User: This site on an archaeal AbrB family transcriptional regulator mixes charged and oily side chains. How does a nanobody cover both?

Target: MRISEIARIDSRGRILIPSSVRSTLGLREEAYVMLIADLESREIRLIPFADPEAQLYELRILMNDIPGALAKAATKLAEIGVDLLSTQSRTIYRGRLAEWYAVVDLSKCKVKAEALEAKLTGEGVARKVEVKKLTP

Starting nanobody: EVQLAESGGGLVEPGGSLRLSCAASGRTEGIATLGWGRQAPGKQRELVATIFSDGITNYVDSVKGRFTISRDNAKNTVYLQMNSLKPEDTAVYYCNAVYVGPSFDPKESWGQGTQVTVSS

This is the structural model for those sequences.
Amino acid sequence: MRISEIARIDSRGRILIPSSVRSTLGLREEAYVMLIADLESREIRLIPFADPEAQLYELRILMNDIPGALAKAATKLAEIGVDLLSTQSRTIYRGRLAEWYAVVDLSKCKVKAEALEAKLTGEGVARKVEVKKLTP
Amino acid sequence: EVQLAESGGGLVEPGGSLRLSCAASGRTEGIATLGWGRQAPGKQRELVATIFSDGITNYVDSVKGRFTISRDNAKNTVYLQMNSLKPEDTAVYYCNAVYVGPSFDPKESWGQGTQVTVSS
Repeated sequence: MRISEIARIDSRGRILIPSSVRSTLGLREEAYVMLIADLESREIRLIPFADPEAQLYELRILMNDIPGALAKAATKLAEIGVDLLSTQSRTIYRGRLAEWYAVVDLSKCKVKAEALEAKLTGEGVARKVEVKKLTP
Repeated sequence: EVQLAESGGGLVEPGGSLRLSCAASGRTEGIATLGWGRQAPGKQRELVATIFSDGITNYVDSVKGRFTISRDNAKNTVYLQMNSLKPEDTAVYYCNAVYVGPSFDPKESWGQGTQVTVSS
């Protein structure tokens, strides 16, 4: 199901999320949304807080640029209870090093955020992981 | 940073073999890949073989089955065994490293190069 609407940015940089979109997505007044801007695609994604208990983090993962590396990392994240909300990948050095950004909810994760880099690098799915908590 | 020193180039007959070596020094803990590129006269430099720190290797099709890359992690040294050499393999061969610096910043280093000449 897809809803398409046109909205105008006003003089203060604001846009109105149309009421049809708000009611379909269950967005209430006073709710927060996470705004993710991707400079390469020139897109903005709005992700509603589906759970007020969510523990939102951004992961920057450096990995080998080989077939299957991304799928392996995603599988490992799912196994330890990381909920992937948004992802973006790019090649840094083709065939050698790639970068994966992920916005995640760690509320059901078996591993604390502080230990996530050691877990992923120790299992060989990542070379480095930067973990950044997202706060409103 | 990472410094690279190549050796092992030379003149060889078609069908012959050479083994190149490259010692990596400096901040070697962050090395993701070691590899070999080559630049033939009038052509762009191309990577021909890479090896990851866990031993996974990649080759371009033109050398697959003839060239073998290997590494000694204790010495931070990478080798390229080149067999069944052809005149088309004539090039300057450069050692390559891709690494992640202390500020989470990806970097690439190239060596000074060693000449490989295959002629009858």

Expert: It has to bury the oily surfaces while leaving the charges either partnered or wet. The starting design spans a patch of mostly strands, from the target's Arg96 to its Arg127 and Lys128, using all three CDR loops. Nanobody numbering here is sequential along the chain. All structures and outcomes are computed, and none has experimental support.

User: What's the binding outcome of T33E/N96D?

Expert: A large predicted reduction. The binder's Thr33 in CDR1 packs against the target's Arg96, and its Asn96 in CDR3 hydrogen-bonds to it. Acids might seem natural partners for arginine, but the mutant finds no reliable pose. Burying two neighbouring negative charges may cost too much.

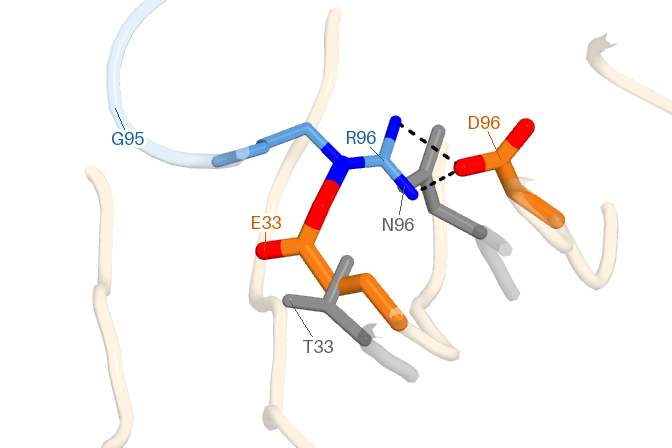
T33E/N96D near the target's Gly95 and Arg96, with old side chains gray, new ones orange and target residues blue. In every panel, a dashed line is a polar contact in that particular model; the description keeps to bonds found in a majority of the models.

User: Would N96L/G101Y/F104W disrupt binding?

Expert: Yes, severely, in the prediction. In CDR3, leucine cannot make Asn96's side-chain hydrogen bond, and Gly101 has no steady contact. Phe104 lies against the target's Lys128, Val129 and Glu130, with a backbone hydrogen bond to Arg60. Tryptophan may fit there poorly, but any of the three replacements could be responsible.

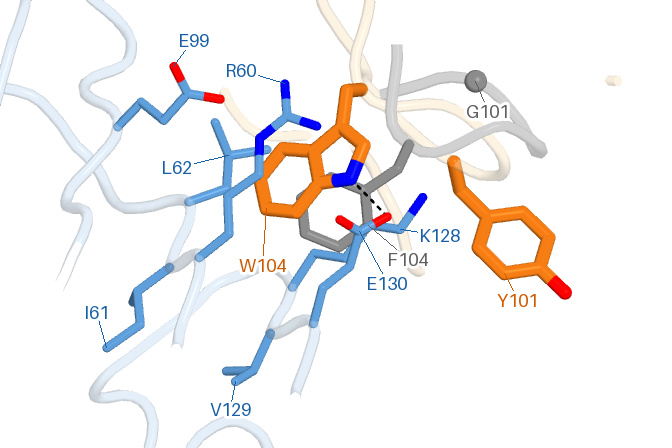
F104W and G101Y with the target's Arg60, Leu62 and Lys128 to Glu130.

User: Rate F52I/F104V/E108N: helps, hurts, or neutral?

Expert: It hurts badly, as modelled. Phe52 in CDR2 rests on the target's Asn64, Ile66 and Arg96, while Glu108 in CDR3 packs against the target's Tyr93 and forms a salt bridge with Arg96. Two rings and a charge go at once, and no dependable complex emerges.

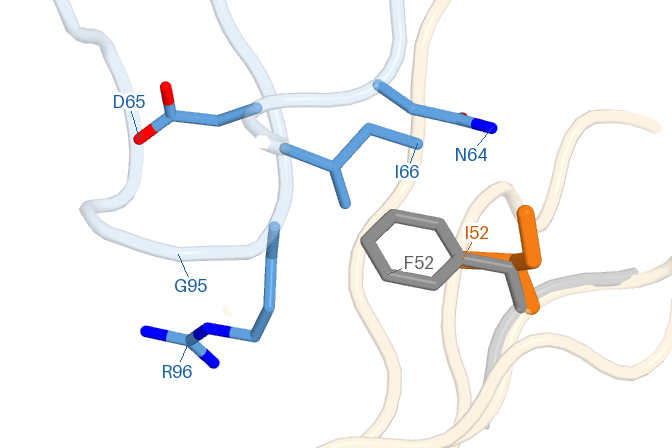
F52I laid onto the baseline pose, beside the target's Asn64, Ile66 and Arg96.

User: What's the verdict on T50L/F104W/E108L?

Expert: Unfavourable, with weaker predicted binding. The binder's Thr50 in CDR2 also packs against the target's Arg96. Leucines at 50 and 108 would make the arginine's surroundings oilier and remove its salt bridge, though the tryptophan may contribute too.

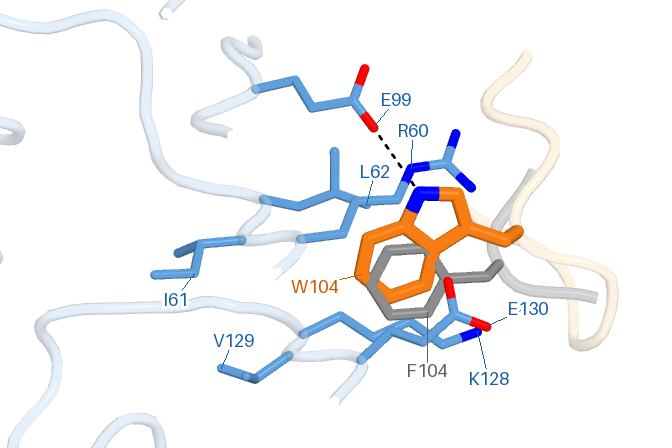
F104W beside the target's Arg60, Leu62 and Lys128 to Glu130.

User: Does N58D/F104L gain or lose affinity?

Expert: It loses much of its predicted affinity. Asn58 in CDR2 only grazes the target's Ile66 and Gly95, so the binder's well-packed Phe104 is the likelier source. Leucine is hydrophobic but lacks the ring's broad, flat face.

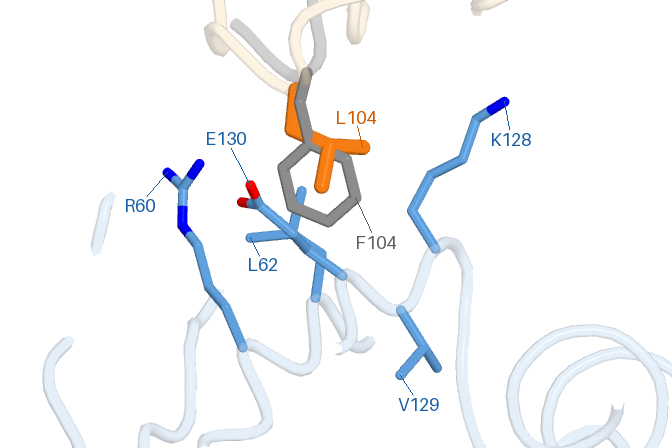
F104L among the target's Arg60, Leu62 and Lys128 to Glu130.

User: What comes of K107W/E108K?

Expert: A steep drop in computed binding. Lys107 in CDR3 merely brushes the target's Tyr93. Lysine at binder position 108 puts a positive charge where the target's Arg96 had an acid partner, so repulsion is a plausible cause.

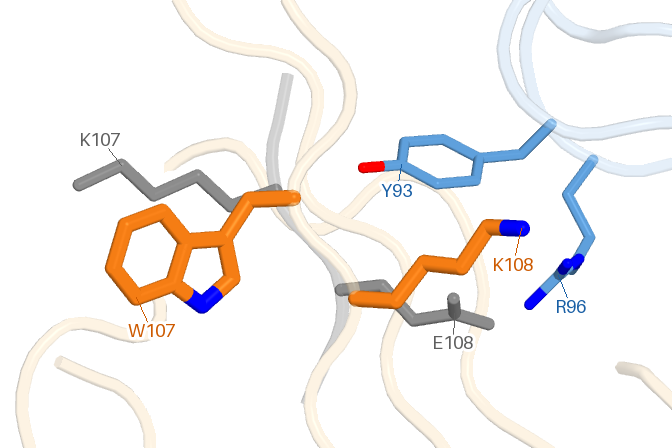
K107W/E108K laid onto the baseline pose, near the target's Tyr93 and Arg96.

User: Would F52W disrupt binding?

Expert: Yes, predicted binding falls sharply, and here one replacement is responsible. Tryptophan is still aromatic, yet the mutant has no convincing pose. The space by the target's Asn64, Ile66 and Arg96 seems to suit phenylalanine's particular shape.

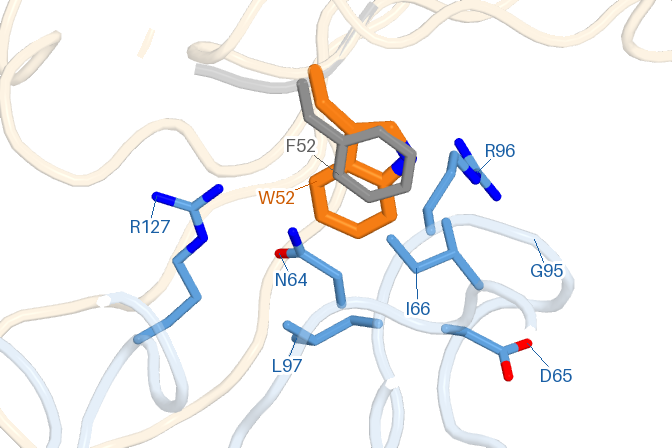
F52W beside the target's Asn64, Ile66 and Arg96.

User: How would you rate T33W/I56S/N58G?

Expert: Very harmful, by the prediction. The binder's Ile56 and Asn58 sit at the CDR2 rim, just skimming the target's Ile66. Tryptophan is far larger than the binder's Thr33 and could crowd the target's Arg96, although trimming the rim may also matter.

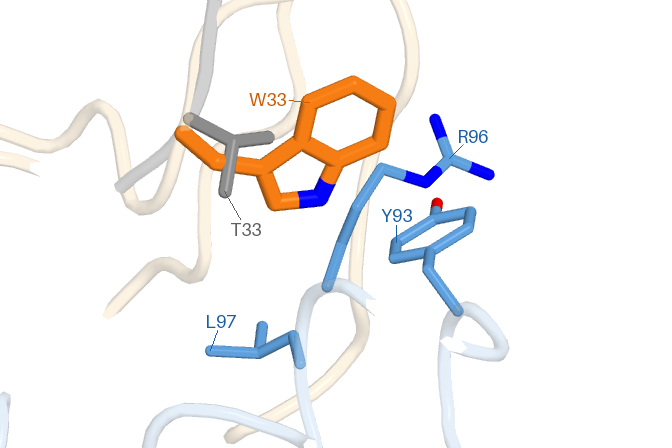
T33W laid onto the baseline pose, near the target's Tyr93, Arg96 and Leu97.

User: And the verdict on G30S/E108R?

Expert: Unfavourable, with far weaker modelled binding. Gly30 in CDR1 hardly reaches the target's Arg127. Arginine at binder position 108 again reverses the charge facing the target's Arg96, which seems the stronger explanation.

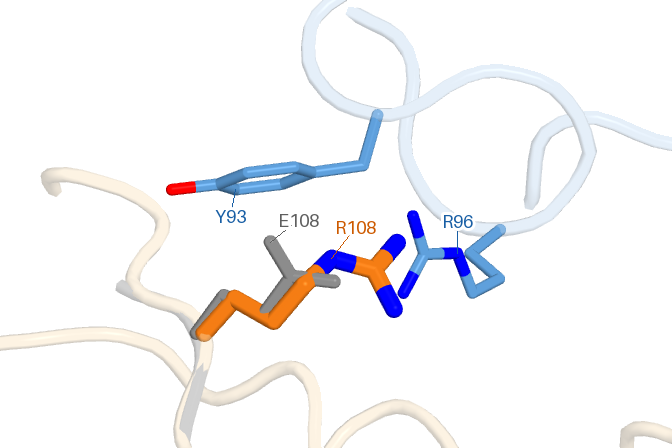
E108R laid onto the baseline pose, facing the target's Tyr93 and Arg96.

User: Tell me whether F52Y/G101D gains or loses affinity.

Expert: It is predicted to lose affinity. Tyrosine adds a hydroxyl to the ring packed against the target's Ile66 and Arg96, perhaps without room or a partner for it. Aspartate could also alter the CDR3 backbone, and the pose is too uncertain to tell.

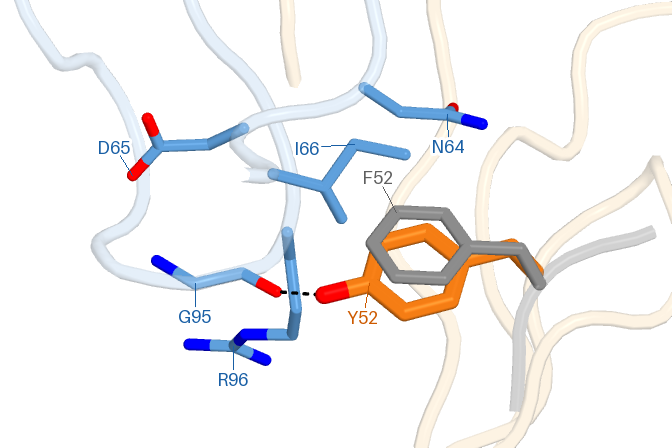
F52Y beside the target's Asn64, Ile66 and Arg96.

User: What's the outcome of T33Y?

Expert: A large reduction in expected binding. Swapping the threonine against the target's Arg96 for a ring is enough to leave the docking unresolved. With the glutamate and tryptophan mutants, this suggests that position 33 needs a small side chain.

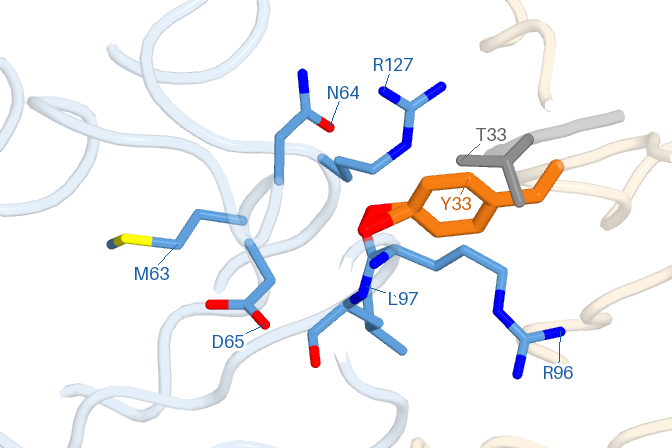
T33Y near the target's Asn64, Arg96 and Leu97.

User: Would A32T disrupt binding?

Expert: No, it enhances predicted binding and becomes the baseline. Like alanine, threonine at this CDR1 position packs against the target's Arg127, while the binder's Ile31 loses its backbone hydrogen bond to that residue. Slightly fuller packing may help, but the contacts don't clearly explain the gain.

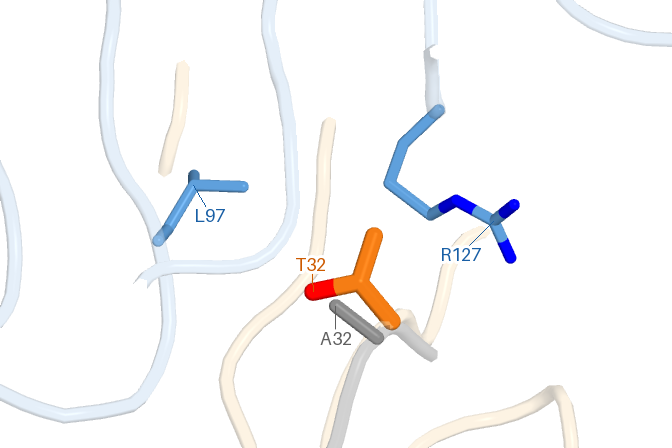
A32T beside the target's Leu97 and Arg127.

User: Rate T57I/G101T.

Expert: It helps, as computed, and both replacements join A32T in the baseline. Neither binder position touches the target steadily, before or after. The binder even loses Thr50's packing on Arg96, Ser53's hydrogen bond to Arg127 and some Phe104 contact with Arg60. The contacts don't account for this result, though the loops may be better shaped.

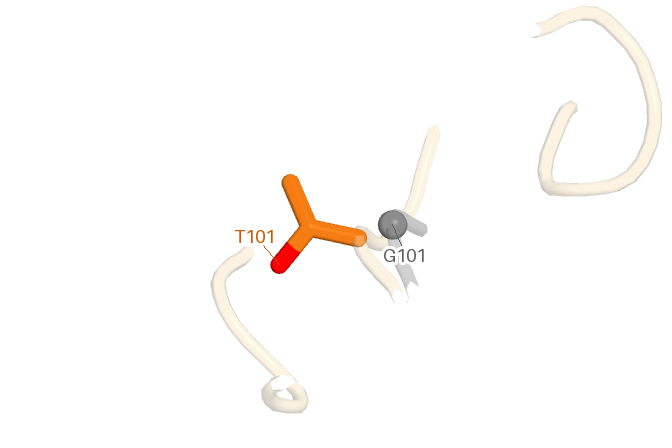
G101T, with no target residue close enough to be drawn.

User: What's the verdict on F52L/F104Y/E108R?

Expert: Strongly unfavourable in the prediction. The binder loses one ring at 52, gains a hydroxyl on the other at 104, and sets a positive charge against the target's Arg96. No stable arrangement is found, and the causes can't be separated.

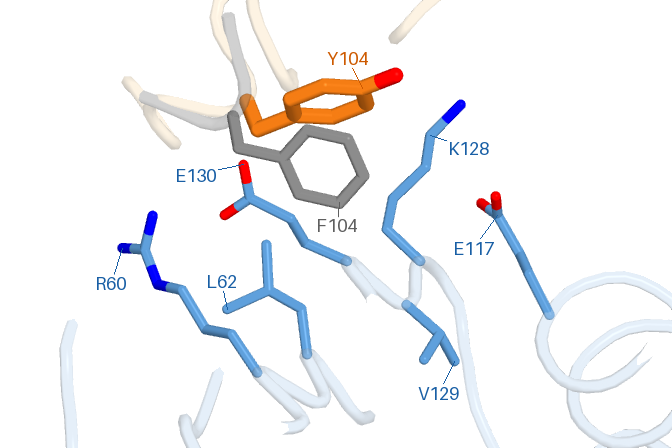
F104Y laid onto the baseline pose, near the target's Arg60, Leu62 and Lys128 to Glu130.

User: Does T50Q/K107I gain or lose affinity?

Expert: It loses heavily in modelled affinity. The binder's Thr50 now only grazes the target's Gly95 and Arg96, and its Lys107 grazes Tyr93. Such light contacts explain little, though the longer glutamine might intrude on the arginine.

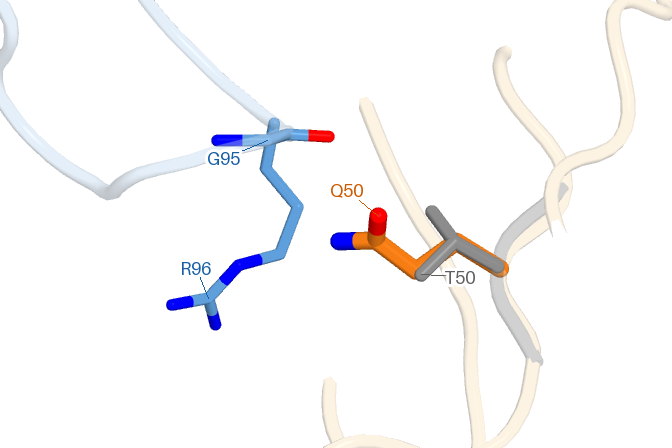
T50Q laid onto the baseline pose, by the target's Gly95 and Arg96.

User: What's the binding outcome of T32F?

Expert: No meaningful predicted shift, so the baseline stays. The binder's Thr32 packs against the target's Leu97 and Arg127, and phenylalanine extends this to Met63, Asn64 and Arg96. The binder's Ser53 regains its hydrogen bond to Arg127, but Asp54 loses a salt bridge to it. The gains and losses may cancel.

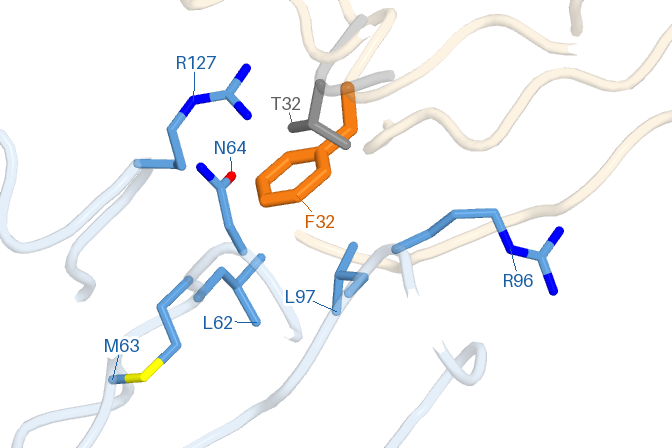
T32F among the target's Met63, Asn64, Arg96, Leu97 and Arg127.

User: Would T32F/S53G/N58D disrupt binding?

Expert: No, predicted binding improves, and all three are kept. The binder's Phe32 now packs against the target's Leu62, Met63, Leu97 and Arg127, with a backbone hydrogen bond to Arg127. Gly53 skims that arginine as serine did, and Asp58 loses asparagine's faint contact with the target's Ile66. The binder's Asp54 again gives up its salt bridge, but Phe104 gains packing on the target's Arg60 and Leu62, and Pro106 on Tyr93. Since T32F alone is neutral, the gain appears to need one or both CDR2 replacements, perhaps because glycine lets the ring settle differently.

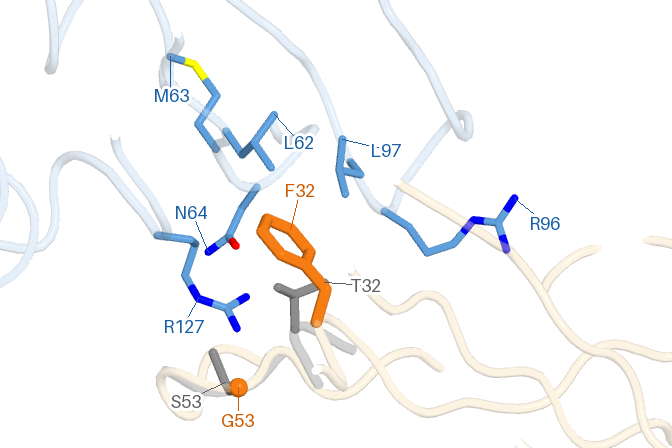
T32F and S53G near the target's Leu62, Met63, Leu97 and Arg127.

User: Which design is best overall, and what does this target want?

Expert: The best carries A32F/S53G/T57I/N58D/G101T and is predicted to bind far better than the start, with a confidently modelled interface.

Final nanobody: EVQLAESGGGLVEPGGSLRLSCAASGRTEGIFTLGWGRQAPGKQRELVATIFGDGIIDYVDSVKGRFTISRDNAKNTVYLQMNSLKPEDTAVYYCNAVYVTPSFDPKESWGQGTQVTVSS

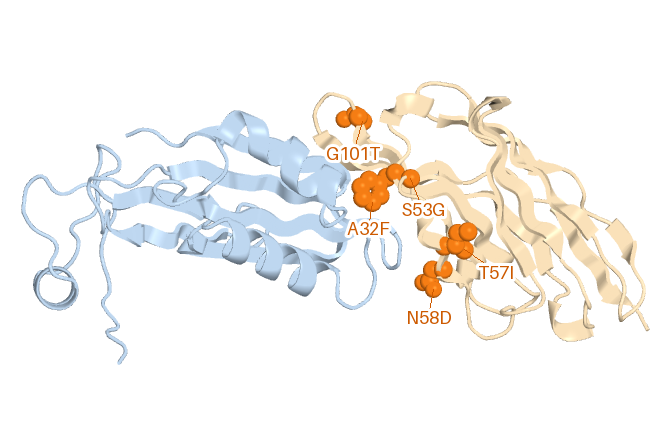
The final complex, with the target pale blue, the binder pale orange and side chains that differ from the start as orange spheres.

The predictions favor a close-fitting cradle for the target's Arg96: a small Thr33, hydrophobic Leu47 and Phe52, a hydrogen bond from Asn96 and an acid at 108. They also favor nonpolar CDR3 packing, with Val98 and Pro106 over the target's Tyr93 and Leu97, and Val100 and Phe104 over its Leu62 and Lys128. Near the target's Arg127, binder position 32 accepts threonine or phenylalanine, the ring doing best alongside Gly53 and Asp58.

They disfavor tyrosine at binder position 33 and tryptophan at 52, each harmful alone. Every mutant that alters Thr50, Asn96, Phe104 or Glu108 also fares worse, though always with other replacements present. The favored approach is to preserve that core and vary the positions around it.